# Reading a nanobody interface on a RelE/ParE family toxin

The surface covered by this nanobody was mostly helical, with charged, polar and hydrophobic side chains lying side by side. It belonged to an archaeal RelE/ParE family toxin from a type II toxin-antitoxin system. All structures and binding effects described here were computed, and none was measured.

Target sequence: MAYRVFRSDHYNKKLEKIDASEQDRIKKFEQMLKEQPFSGKPLGYKFFREKKFNGKRMLFLVYEEYKCIFIVTITHKKAQQHEIDLIKANLDIYKEELKKLIGEI

Starting nanobody: EVQLVESGGGVVQPGGSLRLSCAASGFTSPIDSMYWYRQAAGIERELIASITYRGSIYYVDSVKGRFTISRDNSENTMYLQMNSLRAEDTGLYYCAAAQIRRGVLYQYWGQGTLVTVSS

A model of the two together, with the target as the first chain:
Amino acid sequence: MAYRVFRSDHYNKKLEKIDASEQDRIKKFEQMLKEQPFSGKPLGYKFFREKKFNGKRMLFLVYEEYKCIFIVTITHKKAQQHEIDLIKANLDIYKEELKKLIGEI
Amino acid sequence: EVQLVESGGGVVQPGGSLRLSCAASGFTSPIDSMYWYRQAAGIERELIASITYRGSIYYVDSVKGRFTISRDNSENTMYLQMNSLRAEDTGLYYCAAAQIRRGVLYQYWGQGTLVTVSS
Repeated sequence: MAYRVFRSDHYNKKLEKIDASEQDRIKKFEQMLKEQPFSGKPLGYKFFREKKFNGKRMLFLVYEEYKCIFIVTITHKKAQQHEIDLIKANLDIYKEELKKLIGEI
Repeated sequence: EVQLVESGGGVVQPGGSLRLSCAASGFTSPIDSMYWYRQAAGIERELIASITYRGSIYYVDSVKGRFTISRDNSENTMYLQMNSLRAEDTGLYYCAAAQIRRGVLYQYWGQGTLVTVSS
């Protein structure tokens, strides 16, 4: 089954500032995640992963239970450790945010 | 008016202990997460510990096993018990609070409390 991909508002704002050809490559990876949710490299957990793009890193969470992916941010390599720590600090909040986005009719 | 006030900083010897407190006031909506950051001279502020509204806790590796974070949701107060303190723990300790909506983190900061670990 294909995974649903959700994107944080933070990620969307950062993506808009990236040049168009690089955005296209990043968006193609978003589509691939629907079929290959465990792409990229794990960041201490199987469900918390990174994907590298020319000096930048997409950070995303895979929720097998809901067949969903939440793309939290895209950040420069130098800021990556702070962003990783901050995501790890808020894992249960991100899960609750995702549950709201999934919602029932 | 949103306000975060830290207390409990001071001077201790290596191996000593301190307990920091952060009192949050003026929030009209629930605080999703509370954090301790520290800043040594000439270095950027770093996250060291966090606790969420649901009670999930995170520590960076350098403080694991030595620091304990806790939170009293009824008083909007967060604590940091710091044991086995080292010279490298010296710095200004900031309380932060966050509300997270659609992946955007809206942070509020305190003024900091100074911790000095020296013989």

The nanobody's first two binding loops, CDR1 and CDR2, lay along the target's helical stretch from Asp85 to Glu96, while CDR3 also reached target Asp9 and His10. Each variant was built on the best design so far, called the reference, and compared with it. All changes were made in the binder.

## CDR3 beside target Asp9 and His10

Val104Ser, in CDR3, was predicted to be helpful. Valine had simply rested against target Asp9 and His10, whereas serine hydrogen-bonded to the backbone of both, suggesting that a small polar group suited this spot. Binder Arg102 lost its backbone bond to Asp9, and binder Ile100 gained contact with target Tyr94. This variant became the reference.

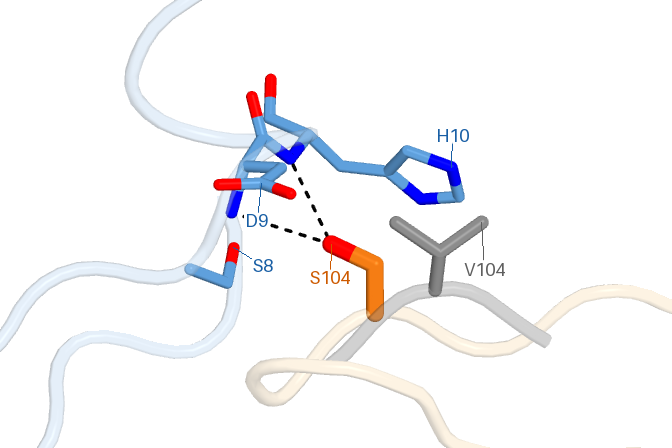
Val104Ser is shown beside target Ser8, Asp9 and His10, with the old side chain gray, the new one orange and target residues blue. These views use one predicted model apiece and draw its polar contacts as dashes; the description keeps to bonds found in a majority of the models.

## The loops around the helical face

In CDR2, Arg54Ser was predicted to be harmful. Arginine had lain against target Asp92 and formed a salt bridge with Glu96, but serine was apparently too short to reach these acids. Binder Thr52 also lost its hold on Asp92, and the change was dropped.

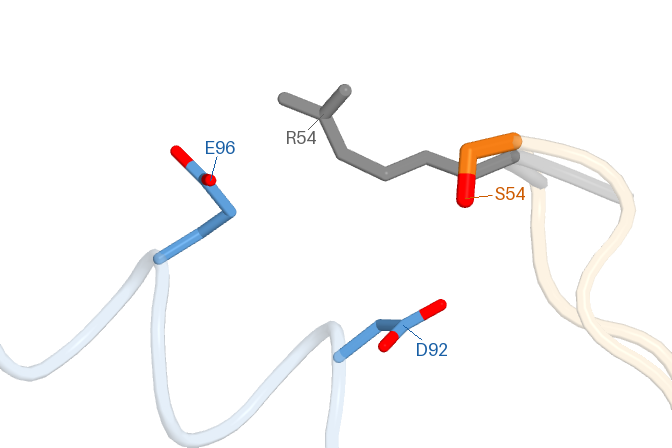
Arg54Ser is shown with target Asp92 and Glu96.

Combining Tyr35Trp in CDR1 with Arg102Tyr in CDR3 was predicted to be very harmful. Binder Tyr35 had touched target Leu86 and hydrogen-bonded to Asn90, while binder Arg102 had paired with target Asp9. Losing the hydroxyl at 35 or the charge at 102 could have mattered, but the variant could not be placed reliably on the target.

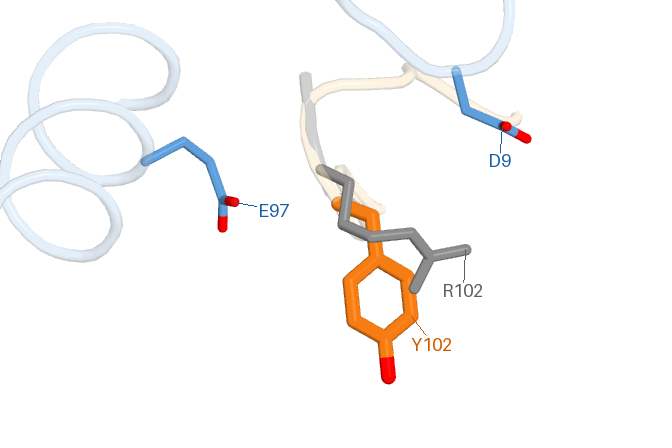
Arg102Tyr is shown with target Asp9 and Glu97.

The prediction for Thr52Ser, in CDR2, was that it would be harmful. Serine kept the hydrogen bond to target Asp92 and the contact with Ile93, but no longer packed against Asp92. Threonine's extra methyl group probably gave a snugger fit, and threonine stayed.

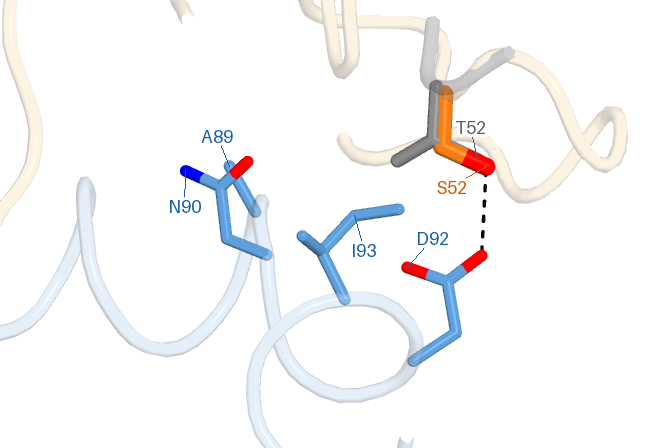
Thr52Ser is shown among target Ala89, Asn90, Asp92 and Ile93.

Tyr106Lys, in CDR3, was predicted to be harmless, leaving the design about level with the reference. Lysine gave up the ring's contact with target His10, and contacts elsewhere were both gained and lost. The ring therefore seemed dispensable, though the reference kept it.

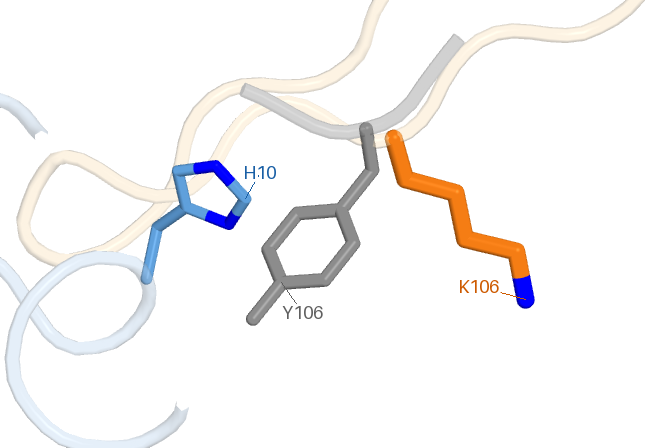
Tyr106Lys is shown beside target His10.

Together, the CDR3 changes Ile100Thr and Arg102Asp were predicted to be severely harmful. Isoleucine had nestled against target Asn90, Ile93 and Tyr94, and arginine had complemented target Asp9. No dependable model of the complex emerged, so reduced hydrophobic contact and repulsion between the aspartates remained possible explanations only.

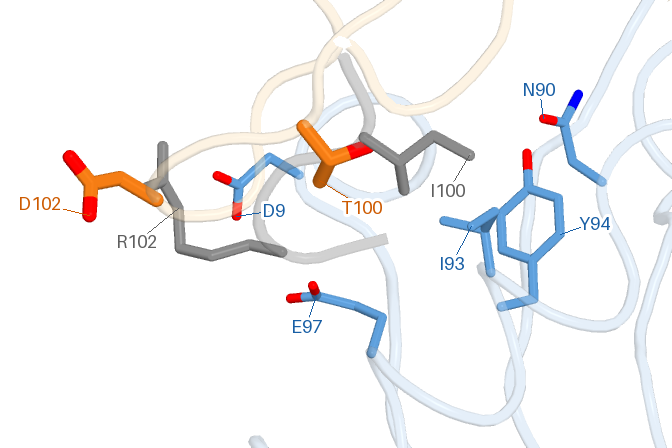
Ile100Thr and Arg102Asp are laid onto the reference pose beside target Asp9, Asn90, Ile93 and Tyr94.

Ile100His with Arg101Val, both in CDR3, was also predicted to be very harmful, and its binding position was uncertain. Binder Arg101 had only grazed target Glu97. Placing polar histidine against target Ile93 and Tyr94 was a plausible cause, but the two changes were not separated.

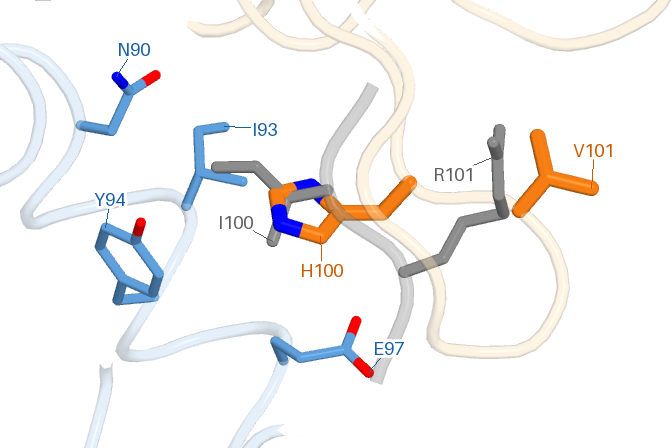
Ile100His and Arg101Val are laid onto the reference pose beside target Asn90, Ile93, Tyr94 and Glu97.

A variant carrying Asp32Asn in CDR1 with Ile100Phe and Tyr106Lys in CDR3 was predicted to be harmful. Asparagine preserved contact with target Ile93, and lysine again let go of target His10. Phenylalanine kept target Ile93 and Tyr94 but exchanged Asn90 for Glu97, while binder Arg102 lost its backbone hydrogen bond to that glutamate. The larger ring may have disturbed the loop.

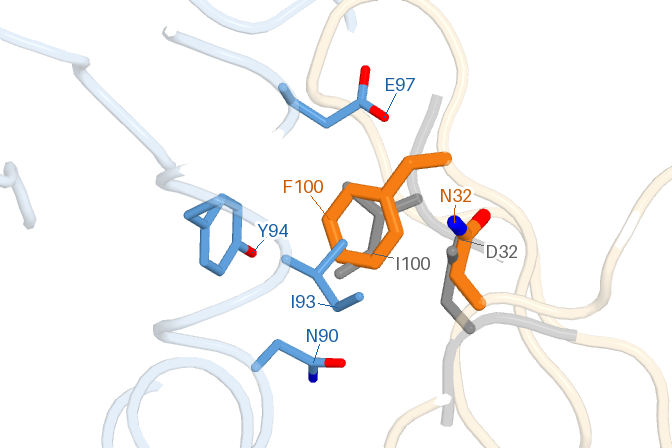
Ile100Phe and Asp32Asn are shown with target Asn90, Ile93, Tyr94 and Glu97.

Thr52Tyr in CDR2, joined by Arg101Asn and Gln107Ser in CDR3, was predicted to be strongly harmful. The two CDR3 residues had merely brushed the target, whereas threonine had fitted closely against target Asp92 and Ile93. Tyrosine may have been too bulky there, although no trustworthy pose was available to show it.

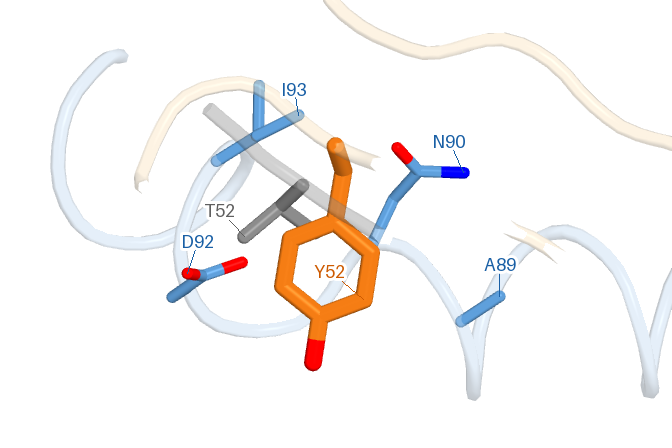
Thr52Tyr is shown among target Ala89, Asn90, Asp92 and Ile93.

Pairing Ser56Asn in CDR2 with Ser104Gln in CDR3 was predicted to be harmful. Asparagine touched target Asp92 without serine's hydrogen bond, and glutamine bonded to the backbone of target His10 but not Asp9. The longer amides seemed less well placed than the hydroxyls. The reference still carried only Val104Ser.

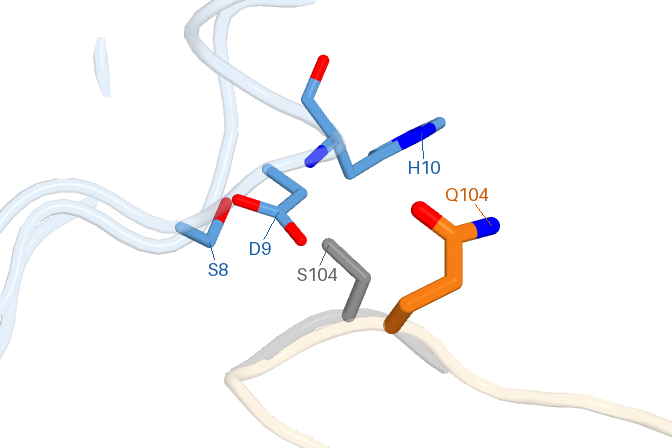
Ser104Gln is shown beside target Ser8, Asp9 and His10.

## CDR2 on the helix and CDR3 near the strands

Tyr53Met and Tyr58Phe in CDR2, together with Gly103Leu in CDR3, were predicted to be very helpful. Glycine, lacking a side chain, had only skimmed the target, while leucine settled against target Ser8, Phe70, Glu97 and Leu101. Phenylalanine touched target Asp85 and Lys88 in addition to tyrosine's partner Ala89, and methionine loosened the contact with target Ile93. Burying more hydrophobic surface probably contributed, though no single change could take the credit. All three entered the reference.

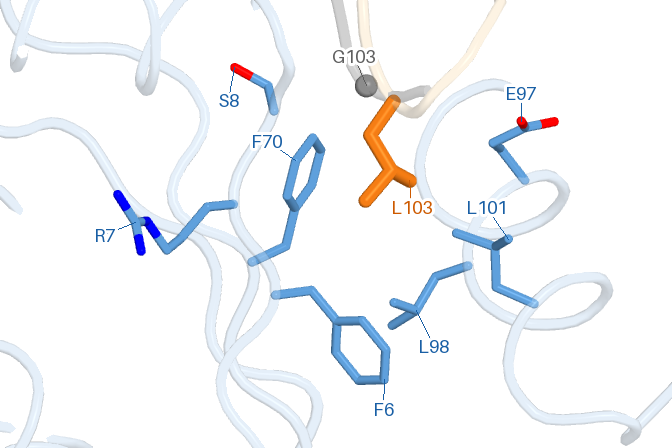
Gly103Leu is shown among target residues including Ser8, Phe70, Glu97, Leu98 and Leu101.

A strongly harmful effect was predicted for Ser50Tyr and Met53Phe in CDR2 with Leu105His in CDR3. Tyrosine pressed on target Ala89, and phenylalanine found no lasting partner. Histidine replaced leucine's packing on target Asn90 and Tyr94 with contacts that included hydrogen bonds to Glu83 and Tyr94. Meanwhile binder Thr52 lost target Asp92, so the new contacts may have come at the expense of the existing fit. The variant was set aside.

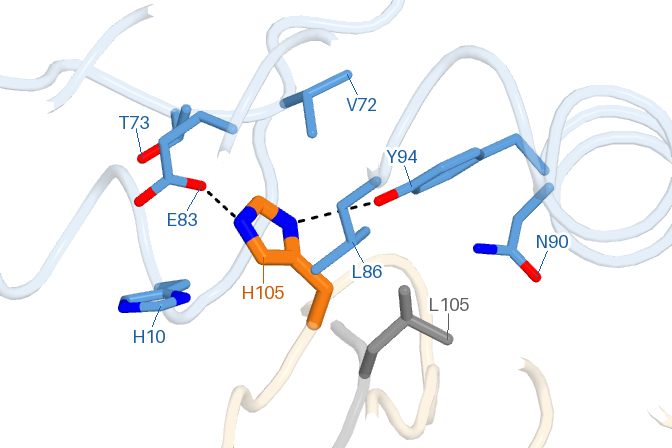
Leu105His is shown among target residues including Thr73, Glu83, Leu86, Asn90 and Tyr94.

Phe58Ile in CDR2, with Arg101Leu and Arg102Gln in CDR3, was likewise predicted to be very harmful. Isoleucine retained target Lys88 and Ala89 but missed Asp85. Glutamine lost the backbone pairing with target Asp9, while binder position 101 had no stable contact before or after. Loosening two separate parts of the interface may have explained the decline, and the reference stood.

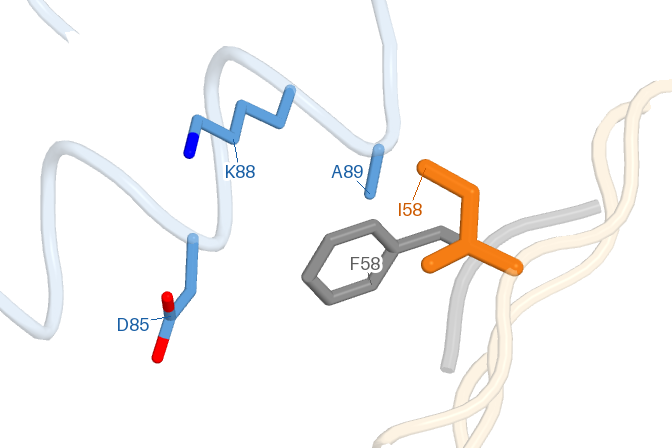
Phe58Ile is shown with target Asp85, Lys88 and Ala89.

## The charged rim and the CDR3 contact patch

Pro30Arg in CDR1 and Leu105Pro in CDR3 were jointly predicted to be helpful. Where the old proline had made no lasting contact, arginine formed a salt bridge with target Glu97, despite approaching the like-charged target Lys100. The new proline kept the backbone hydrogen bond to target His10 and leaned on that residue instead of Asn90 and Tyr94. Either the added charge pair or a stiffer CDR3 could have helped, and both changes were carried forward.

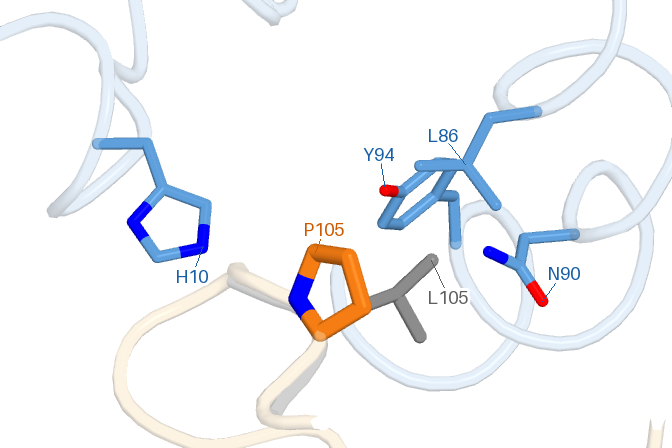
Leu105Pro is shown with target His10, Leu86, Asn90 and Tyr94.

Within CDR3, Leu103Gln plus Pro105Asn was predicted to be severely harmful. Glutamine kept target Phe70 and bonded to the backbone of Tyr94, but lost leucine's contacts with target Ser8, Leu98 and Leu101. Asparagine lost proline's hold on target His10. These polar replacements appeared to fit the patch poorly, and neither was kept.

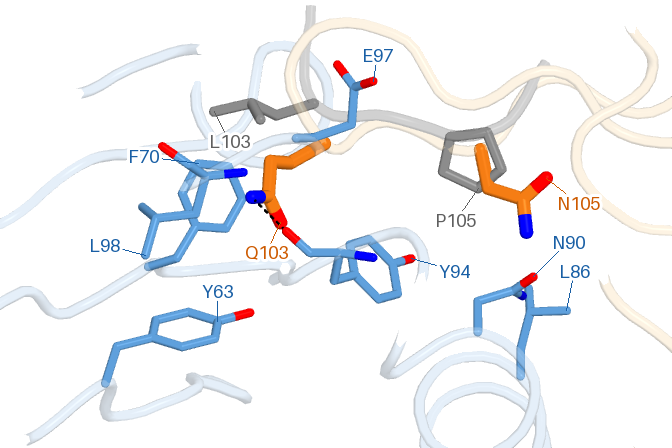
Leu103Gln and Pro105Asn are shown among target residues including Phe70, Leu86, Asn90, Tyr94 and Leu98.

Asp32Pro, Ser56Arg and Arg102Asp, one in each loop, were predicted to be very harmful. The original residues had contacted target Ile93, Asp92 and Asp9, respectively. Backbone strain, crowding and charge repulsion were all conceivable, but the modelled complex was too uncertain to distinguish them.

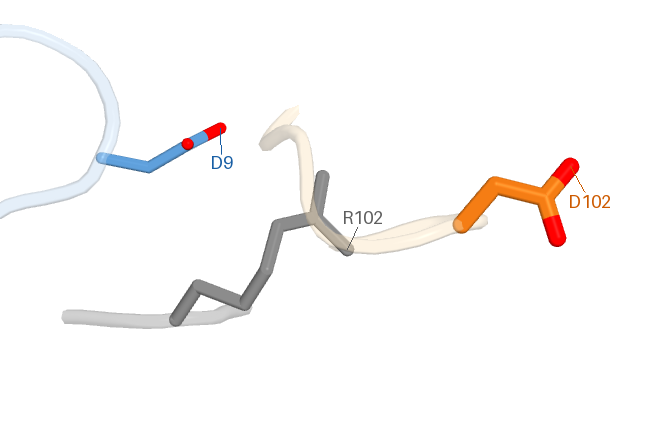
Arg102Asp is laid onto the reference pose beside target Asp9.

## The whole interface

The best design carried Pro30Arg, Tyr53Met, Tyr58Phe, Gly103Leu, Val104Ser and Leu105Pro. Together these were predicted to be very helpful relative to the start, and the interface was modelled with confidence.

Final nanobody: EVQLVESGGGVVQPGGSLRLSCAASGFTSRIDSMYWYRQAAGIERELIASITMRGSIFYVDSVKGRFTISRDNSENTMYLQMNSLRAEDTGLYYCAAAQIRRLSPYQYWGQGTLVTVSS

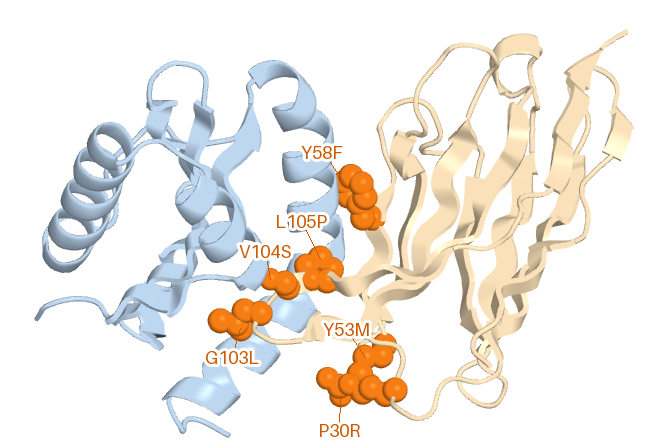
The final complex is shown with the target pale blue, the binder pale orange and the side chains that differ from the start as orange spheres.

Along the helical face, the predictions favored binder Thr52 and Arg54 over serine, the first fitting against target Asp92 and Ile93 and the second reaching Glu96. At binder position 104, they favored a small hydroxyl able to bond to the backbone of target Asp9 and His10. These preferences rested on single changes, as did the tolerance for lysine at binder position 106.

Combined changes pointed less firmly to hydrophobic binder residues: Leu103 against target Phe70, Leu98 and Leu101, Ile100 against target Ile93, and Phe58 across target Asp85, Lys88 and Ala89. They also favored binder Arg30 with Pro105, and keeping binder Tyr35, Ser56 and Arg102 opposite target Asn90, Asp92 and Asp9. The predictions argued against combinations that removed the binder's positive charge at 102, put polar groups at 100 or 103, or added bulky rings at 50 or 52.